Biochemist: One arginine stands out at this site, on a target strand where it meets an aspartate and two phenylalanines of our nanobody. The target is a DUF1491 domain-containing protein from Hyphomonadaceae.

Its sequence is: MPTQIWVEALIRRAQLAGAAGFVVHAGDAARGDVVIKVADLSGGARVYVPRTGMDGCRRFAALDAQGVGPDEASADDYFNRARQRDADVWLVEIEDPQGRHFLTEPVEP

The starting nanobody is: EVQLVESGGGLVQPGGSLRLSCAASGRTFRIRDMGWFRQAPGQEREFVALIRLSSGITDYSDSAKGRFTISRDNAKNTVYLQMNSLKPEDTGVYFCAAAENFFSGFAYWGQGTQVTVSS

A model of the two together, with the target as the first chain:
């Protein structure tokens, strides 16, 4: 599945559930990596990144333990660093007062 | 049309080290993830290590963590697996694999290189 199609599907799932989603930075359409920010619209945010787990399963990991979040400023700093590190990356923001991420892949606590 | 060629396998004593290499050629702009899998006789192929070529972020299996290191040389389209403190249970065929993105399967595979850790 091309990355752009995956990103569009994520944003559509958020919209159908009454949340908002948009592309902050468009990366490589076919092969770009992704970084997902979920803002709660109360000054909080979490960031999710793709990881391959110890068992080889593809999943997302929240970056809370790495000091990214819970404030939105730290999440925005991570977005800036990720873009500087990887020009091909997709930066996607989900906005939901309940803090839902709408990812269908497994998510690490 | 991506070709992956492994090298560096061989026979080593327990506690020894080996360095595997995987050279990518062809349409290498198509790949974003490269990694290593292994398969012992009669067992399922298992994940060992992965590197994201654009960011350099790495992931390891439980069995590899702390003993193996994956690295890249983007100028040569090559990834390496440094294997230290080898154990007999590390014996198997090691395959290089590549994926076009996180959401795709590993579409490209090398022929494999044999690693034997003799007791």
């Amino acid at each position: 599945m091309p990355t752009q199609i995956w990103v569009e599907a994520l944003i559509r799932r958020a919209q159908l559930a009454g949340a908002a989603g948009f592309v902050v930075h468009a990366g490589d359409a076919a092969r770009g990596d992704v970084v997902i920010k979920v803002a709660d619209l109360s000054g909080g945010a979490r960031v999710y990144v793709p990881r391959t787990g110890m068992d080889g399963c593809r999943r997302f990991a929240a970056l809370d333990a790495q000091g990214v979040g819970p404030d939105e400023a730290s999440a925005d700093d991570y977005f800036n660093r990720a873009r500087q590190r990887d020009a091909d990356v997709w930066l996607v923001e989900i906005e939901d007062p309940q803090g839902r991420h709408f990812l269908t892949e497994p998510v690490e606590p | 049309e991506v070709q992956l060629v492994e090298s560096g396998g061989g026979l080593v004593q327990p506690g020894g080290s080996l360095r595997l290499s995987c050279a990518a050629s062809g349409r290498t702009f198509r790949i974003r993830d490269m990694g290593w899998f292994r398969q012992a006789p009669g067992q399922e192929r298992e994940f060992v290590a992965l590197i994201r070529l654009s960011s350099g972020i790495t992931d390891y299996s439980d069995s590899a963590k702390g003993r193996f290191t994956i690295s890249r040389d983007n100028a040569k389209n090559t990834v390496y697996l440094q294997m230290n403190s080898l154990k007999p249970e590390d014996t198997g065929v090691y395959f290089c694999a590549a994926a076009e993105n996180f959401f795709s399967g590993f579409a490209y595979w090398g022929q494999g290189t044999q690693v034997t850790v003799s007791s």

Structural biologist: That is the target's Arg58, numbering each chain sequentially, with no antibody scheme. Every structure and outcome here comes from computation, not from an assay. Each mutant is compared with the reference, the best design so far.

Biochemist: Does E100Y retain, exceed or fall short of the starting design's binding?

Structural biologist: It is predicted to fall short. Glu100 in CDR3 only grazes the target's loop residue Arg31, whereas tyrosine packs against it. The added packing doesn't explain the loss, though removing a negative charge near that arginine might.

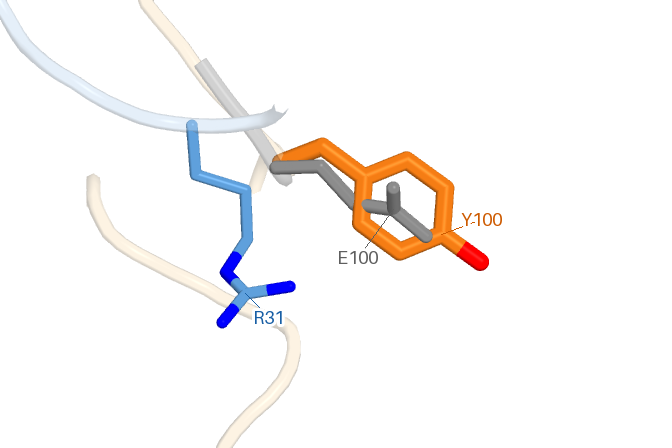
E100Y beside target Arg31, with the old side chain gray, the new one orange and the target blue. Each close-up shows one of several predicted models, with close polar atoms joined by dashes; the text counts only contacts that most of the models share.

Biochemist: Should N101L bind worse than the reference?

Structural biologist: Yes, far worse in the prediction. Asn101 in CDR3 hydrogen-bonds to the backbone of target Met1 and Ala30 and rests against Arg31. Leucine's side chain cannot make those bonds, which may be why the mutant has no reliable placement.

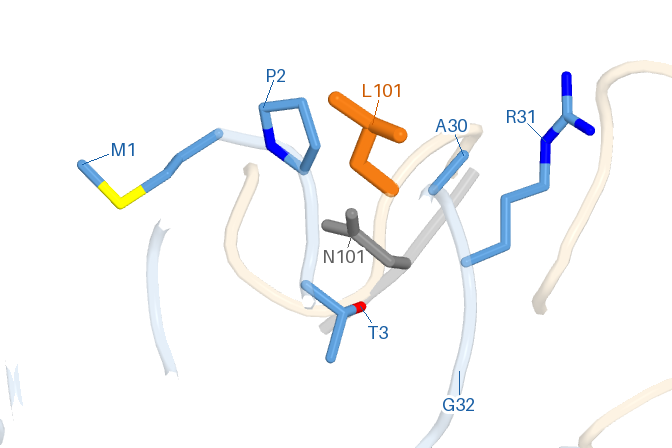
N101L with target Met1, Ala30, Arg31 and their neighbors.

Biochemist: Does I31L hurt binding?

Structural biologist: No, it is predicted to help, and this mutant becomes the reference. Neither side chain at this CDR1 position keeps a steady hold on the target, and two contacts elsewhere disappear, so the contacts leave the gain unexplained.

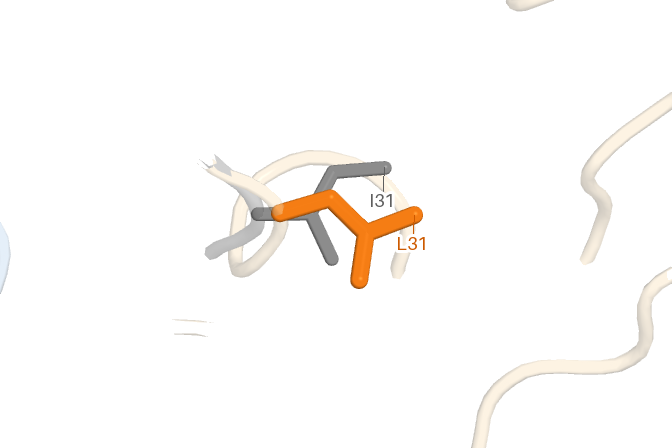
I31L, with no target residue near enough to draw.

Biochemist: Is binding lower or higher after S104E?

Structural biologist: Neither; the computed result is essentially the same, so Ser104 stays. Serine has no lasting contact, while glutamate hydrogen-bonds to the target's Met1 backbone and, through its own backbone, to Arg58. Its CDR3 neighbor Asn101 loses its original contacts, suggesting a trade.

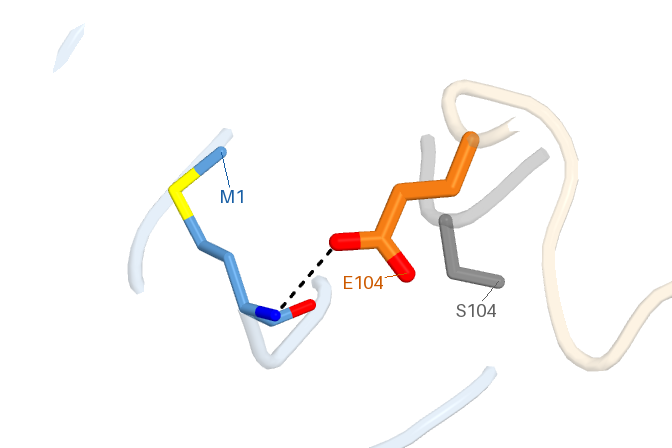
S104E beside target Met1.

Biochemist: Does R30F match the reference, beat it or trail it?

Structural biologist: It matches it in predicted binding and isn't kept. Arg30 in CDR1 sits near the target's Arg31, positive against positive. Phenylalanine replaces that pairing with packing, but apparently neither interaction counts for much.

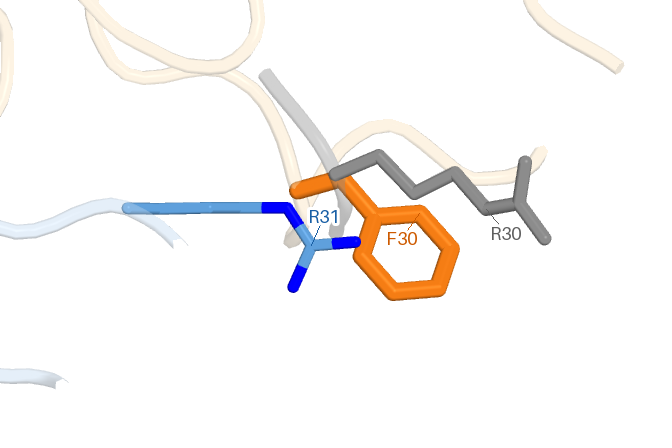
R30F beside target Arg31.

Biochemist: Should we expect weaker binding from D33E?

Structural biologist: No, we should expect better, and the edit joins I31L in the reference. Both acids at this CDR1 position form a salt bridge with target Arg58. Glutamate's extra carbon may let the surfaces settle together, since binder Leu50 now packs against target Thr52, and binder Asp59 and Phe102 gain contacts with Arg51.

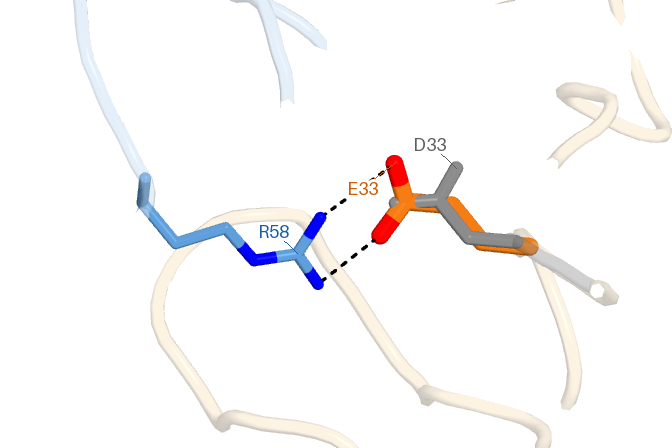
D33E beside target Arg58.

Biochemist: Would A99M do binding any harm?

Structural biologist: Yes, modelled binding suffers badly. Ala99 in CDR3 just brushes target Arg58, and methionine finds no stable partner. Binder Arg32 loses a salt bridge and Arg52 a hydrogen bond, so the extra bulk may disturb the surrounding loops.

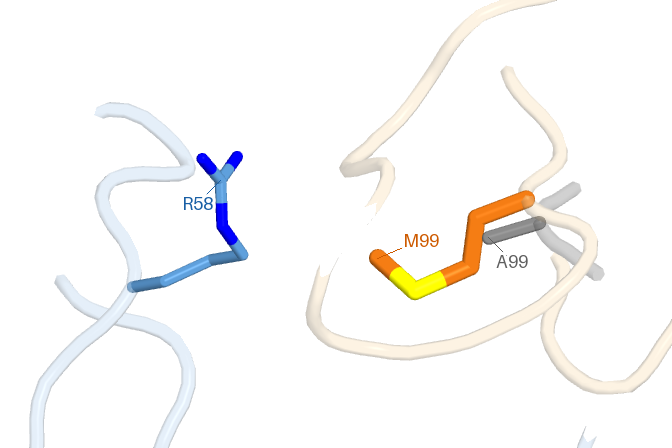
A99M beside target Arg58.

Biochemist: Does N101I lower binding or raise it?

Structural biologist: It lowers predicted binding sharply. As with leucine, no convincing arrangement of the complex emerges. Both hydrophobic replacements lack the amide that bonds to the backbone of target Met1 and Ala30, which suggests that this polar group matters.

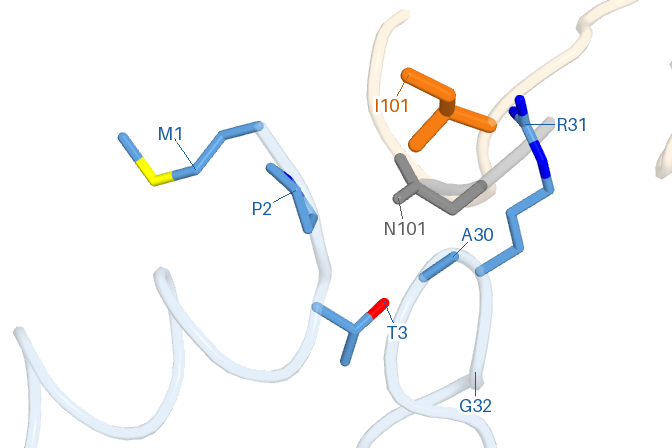
N101I with target Met1, Ala30, Arg31 and their neighbors.

Biochemist: Does D59H keep, improve on or fall below the reference's binding?

Structural biologist: It is computed to fall below. Asp59 in CDR2 forms a salt bridge with target Arg51 and a hydrogen bond to the Thr52 backbone. Histidine still packs against Arg51 and hydrogen-bonds to it, probably only a partial substitute for those two links.

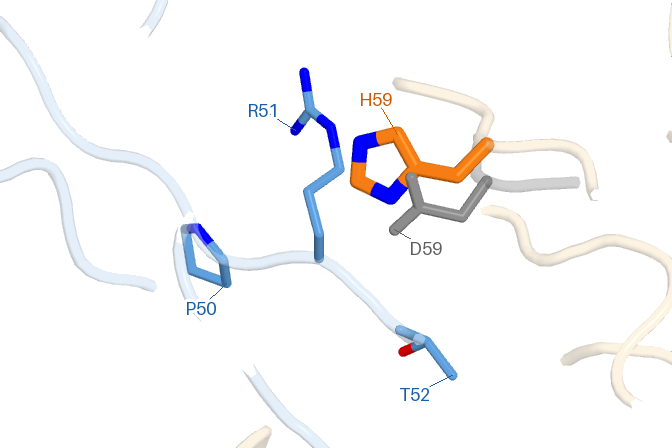
D59H with target Pro50, Arg51 and Thr52.

Biochemist: Should E33A bind less well than the reference?

Structural biologist: Yes, much less well, by the prediction. Alanine cannot make Glu33's salt bridge to target Arg58, and binder Asp59 and Phe102 lose contacts too. Taken with D33E, this suggests the position needs an acid, preferably the longer one.

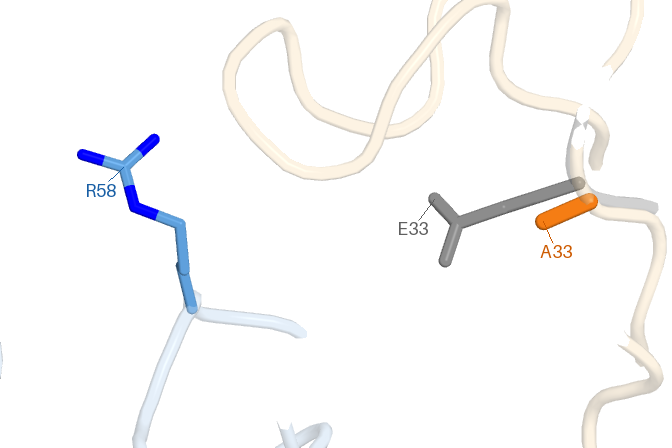
E33A beside target Arg58.

Biochemist: Does R52S cost us any binding?

Structural biologist: Yes, the predicted cost is large. Arg52 in CDR2 forms a salt bridge with the target's own Asp33, lies against Pro50 and hydrogen-bonds to its backbone. Serine keeps none of this, presumably lacking both reach and charge, and the nanobody shifts on the target.

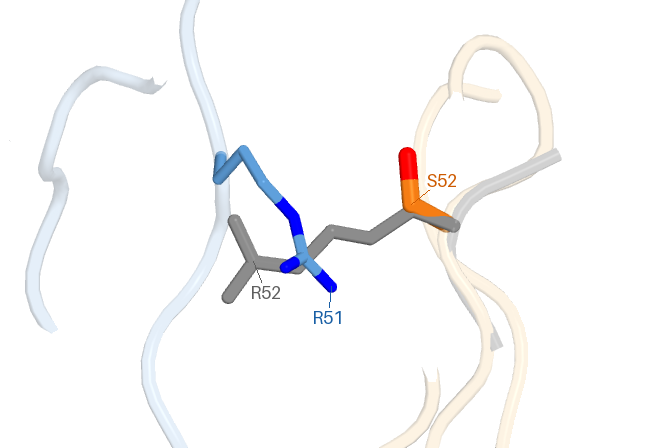
R52S near target Arg51, with the old binder laid onto the new pose.

Biochemist: Is binding weaker or stronger with F102W?

Structural biologist: Neither, as modelled, so Phe102 stays. This CDR3 ring nestles among the target's strand residues Pro50, Arg51, Arg58, Arg59 and Phe60. Tryptophan keeps most of that, reaches Glu105 and exchanges packing on Arg51 for a hydrogen bond to its backbone. There seems to be room for a larger ring, but no reward.

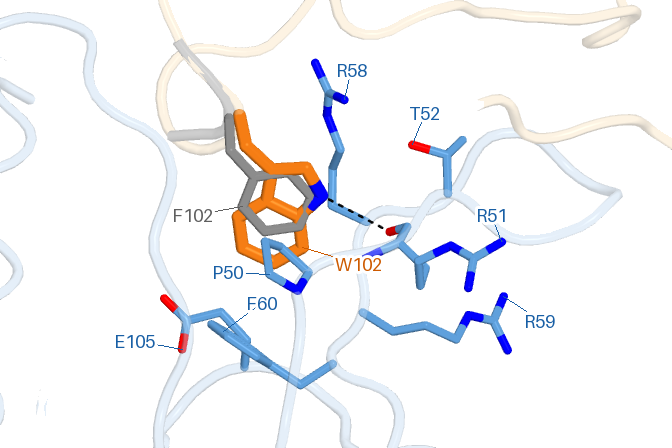
F102W with target residues including Pro50, Arg51, Arg58, Phe60 and Glu105.

Biochemist: Where does D59S stand: level with the reference, above it or below?

Structural biologist: Far below in predicted binding. Serine only skims target Thr52, giving up aspartate's hydrogen bond there and all contact with Arg51. Histidine at least holds on to that arginine, which may explain its milder loss.

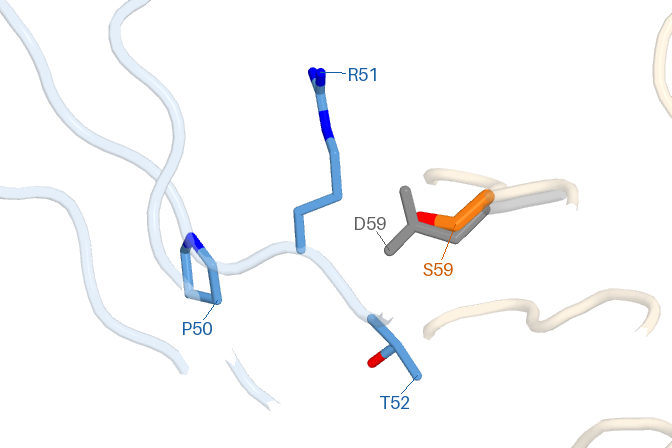
D59S with target Pro50, Arg51 and Thr52.

Biochemist: Is R32Q expected to bind worse?

Structural biologist: No, it is expected to bind better, and it enters the reference. Arg32 in CDR1 forms salt bridges with target Asp28 and Asp88, but also presses against the positive Arg31. Glutamine gives up the bridges, keeps the packing and hydrogen-bonds to Arg31's backbone, while binder Phe29 and Phe103 each gain a contact. Less repulsion and the new contacts plausibly outweigh the lost bridges.

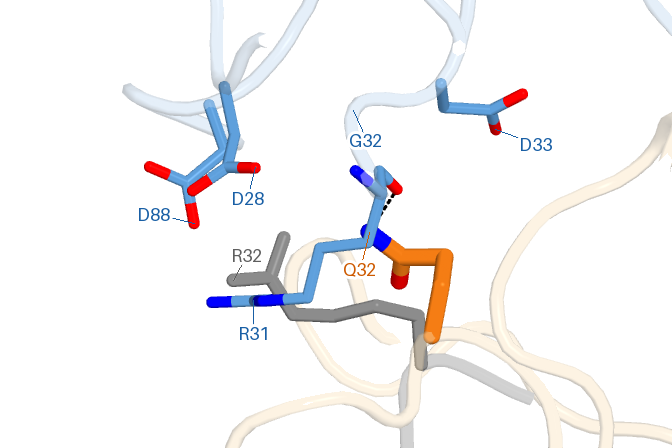
R32Q with target Asp28, Arg31, Gly32, Asp33 and Asp88.

Biochemist: Does binding suffer with F106H?

Structural biologist: Yes, severely in the prediction. Phe106 in CDR3 lies against target Arg58, and with histidine the nanobody can't be placed with confidence. A smaller, more polar ring probably covers the arginine less well.

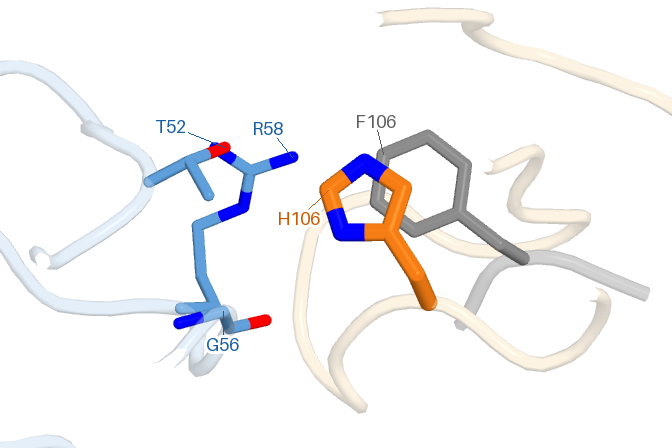
F106H with target Thr52, Gly56 and Arg58.

Biochemist: Does binding go down or up after F102L?

Structural biologist: Computed binding goes far down. Phenylalanine's broad packing around target Pro50, Arg58 and Phe60 gives way to an uncertain complex. Since tryptophan is tolerated, I infer that this spot needs an aromatic face and that hydrophobicity alone is insufficient.

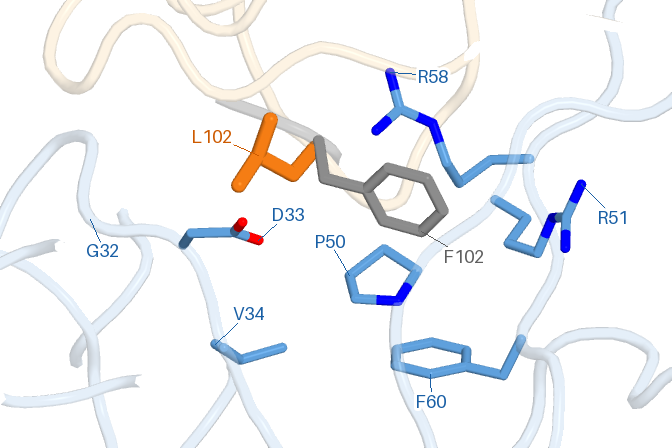
F102L with target residues including Pro50, Arg51, Arg58 and Phe60.

Biochemist: Does L31F retain, exceed or fall short of the reference's binding?

Structural biologist: It is predicted to retain it, and Leu31 stays. Either side chain makes only glancing contact with target Arg31. Elsewhere, contacts around target Met54 rearrange without evident benefit.

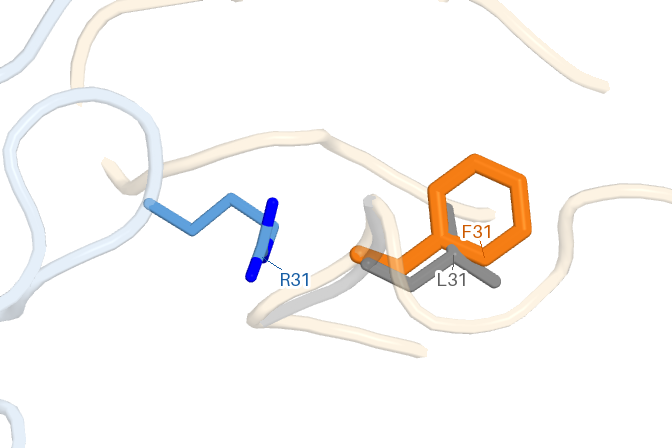
L31F beside target Arg31.

Biochemist: Should R52T bind worse than the reference?

Structural biologist: Yes, far worse as modelled, with no trustworthy binding position. Like serine, threonine is short and neutral, so it probably cannot replace arginine's links to target Asp33 and Pro50.

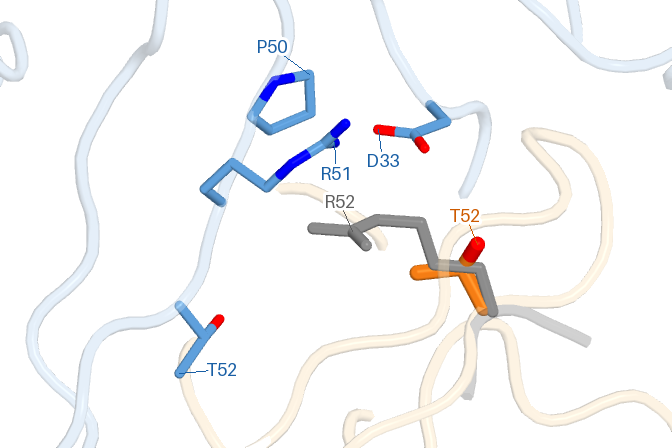
R52T laid onto the earlier design's pose, with target Asp33, Pro50, Arg51 and Thr52.

Biochemist: Which design comes out best overall?

Structural biologist: The one carrying I31L/R32Q/D33E, all in CDR1. It is predicted to bind far better than the start, with a confidently modelled interface.

Its sequence is: EVQLVESGGGLVQPGGSLRLSCAASGRTFRLQEMGWFRQAPGQEREFVALIRLSSGITDYSDSAKGRFTISRDNAKNTVYLQMNSLKPEDTGVYFCAAAENFFSGFAYWGQGTQVTVSS

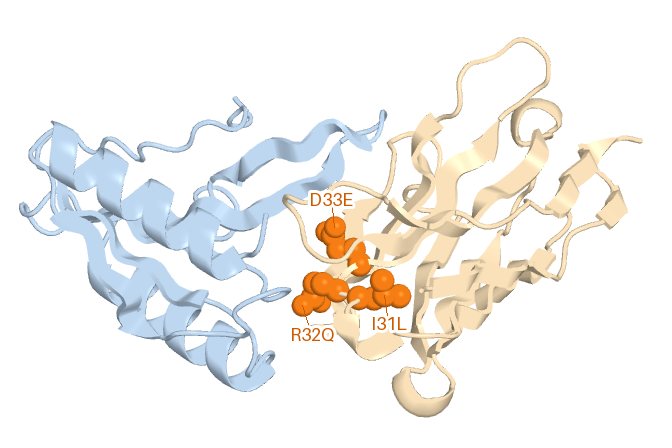
The final complex, with the target pale blue, the binder pale orange and the side chains changed by I31L/R32Q/D33E as orange spheres.

Biochemist: So what does this target want from a binder?

Structural biologist: The predictions favor surrounding target Arg58 with an acid at binder position 33, preferably glutamate, a phenylalanine at 106, and phenylalanine or tryptophan at 102. They favor complementary charges in CDR2, with Arg52 facing target Asp33 and Asp59 facing target Arg51. Around the target's Arg31 loop they favor neutral amides that can bond to backbone, namely Gln32 and Asn101. Leucine or phenylalanine serves at binder position 31, for reasons the contacts don't reveal.

They disfavor aliphatic replacements at binder positions 101 and 102, histidine at 106, methionine for the small Ala99, tyrosine for Glu100, and removing the charge at 33, 52 or 59. Nor do they reward every new contact, as positions 30 and 104 show, so judge an edit by what happens across the whole interface.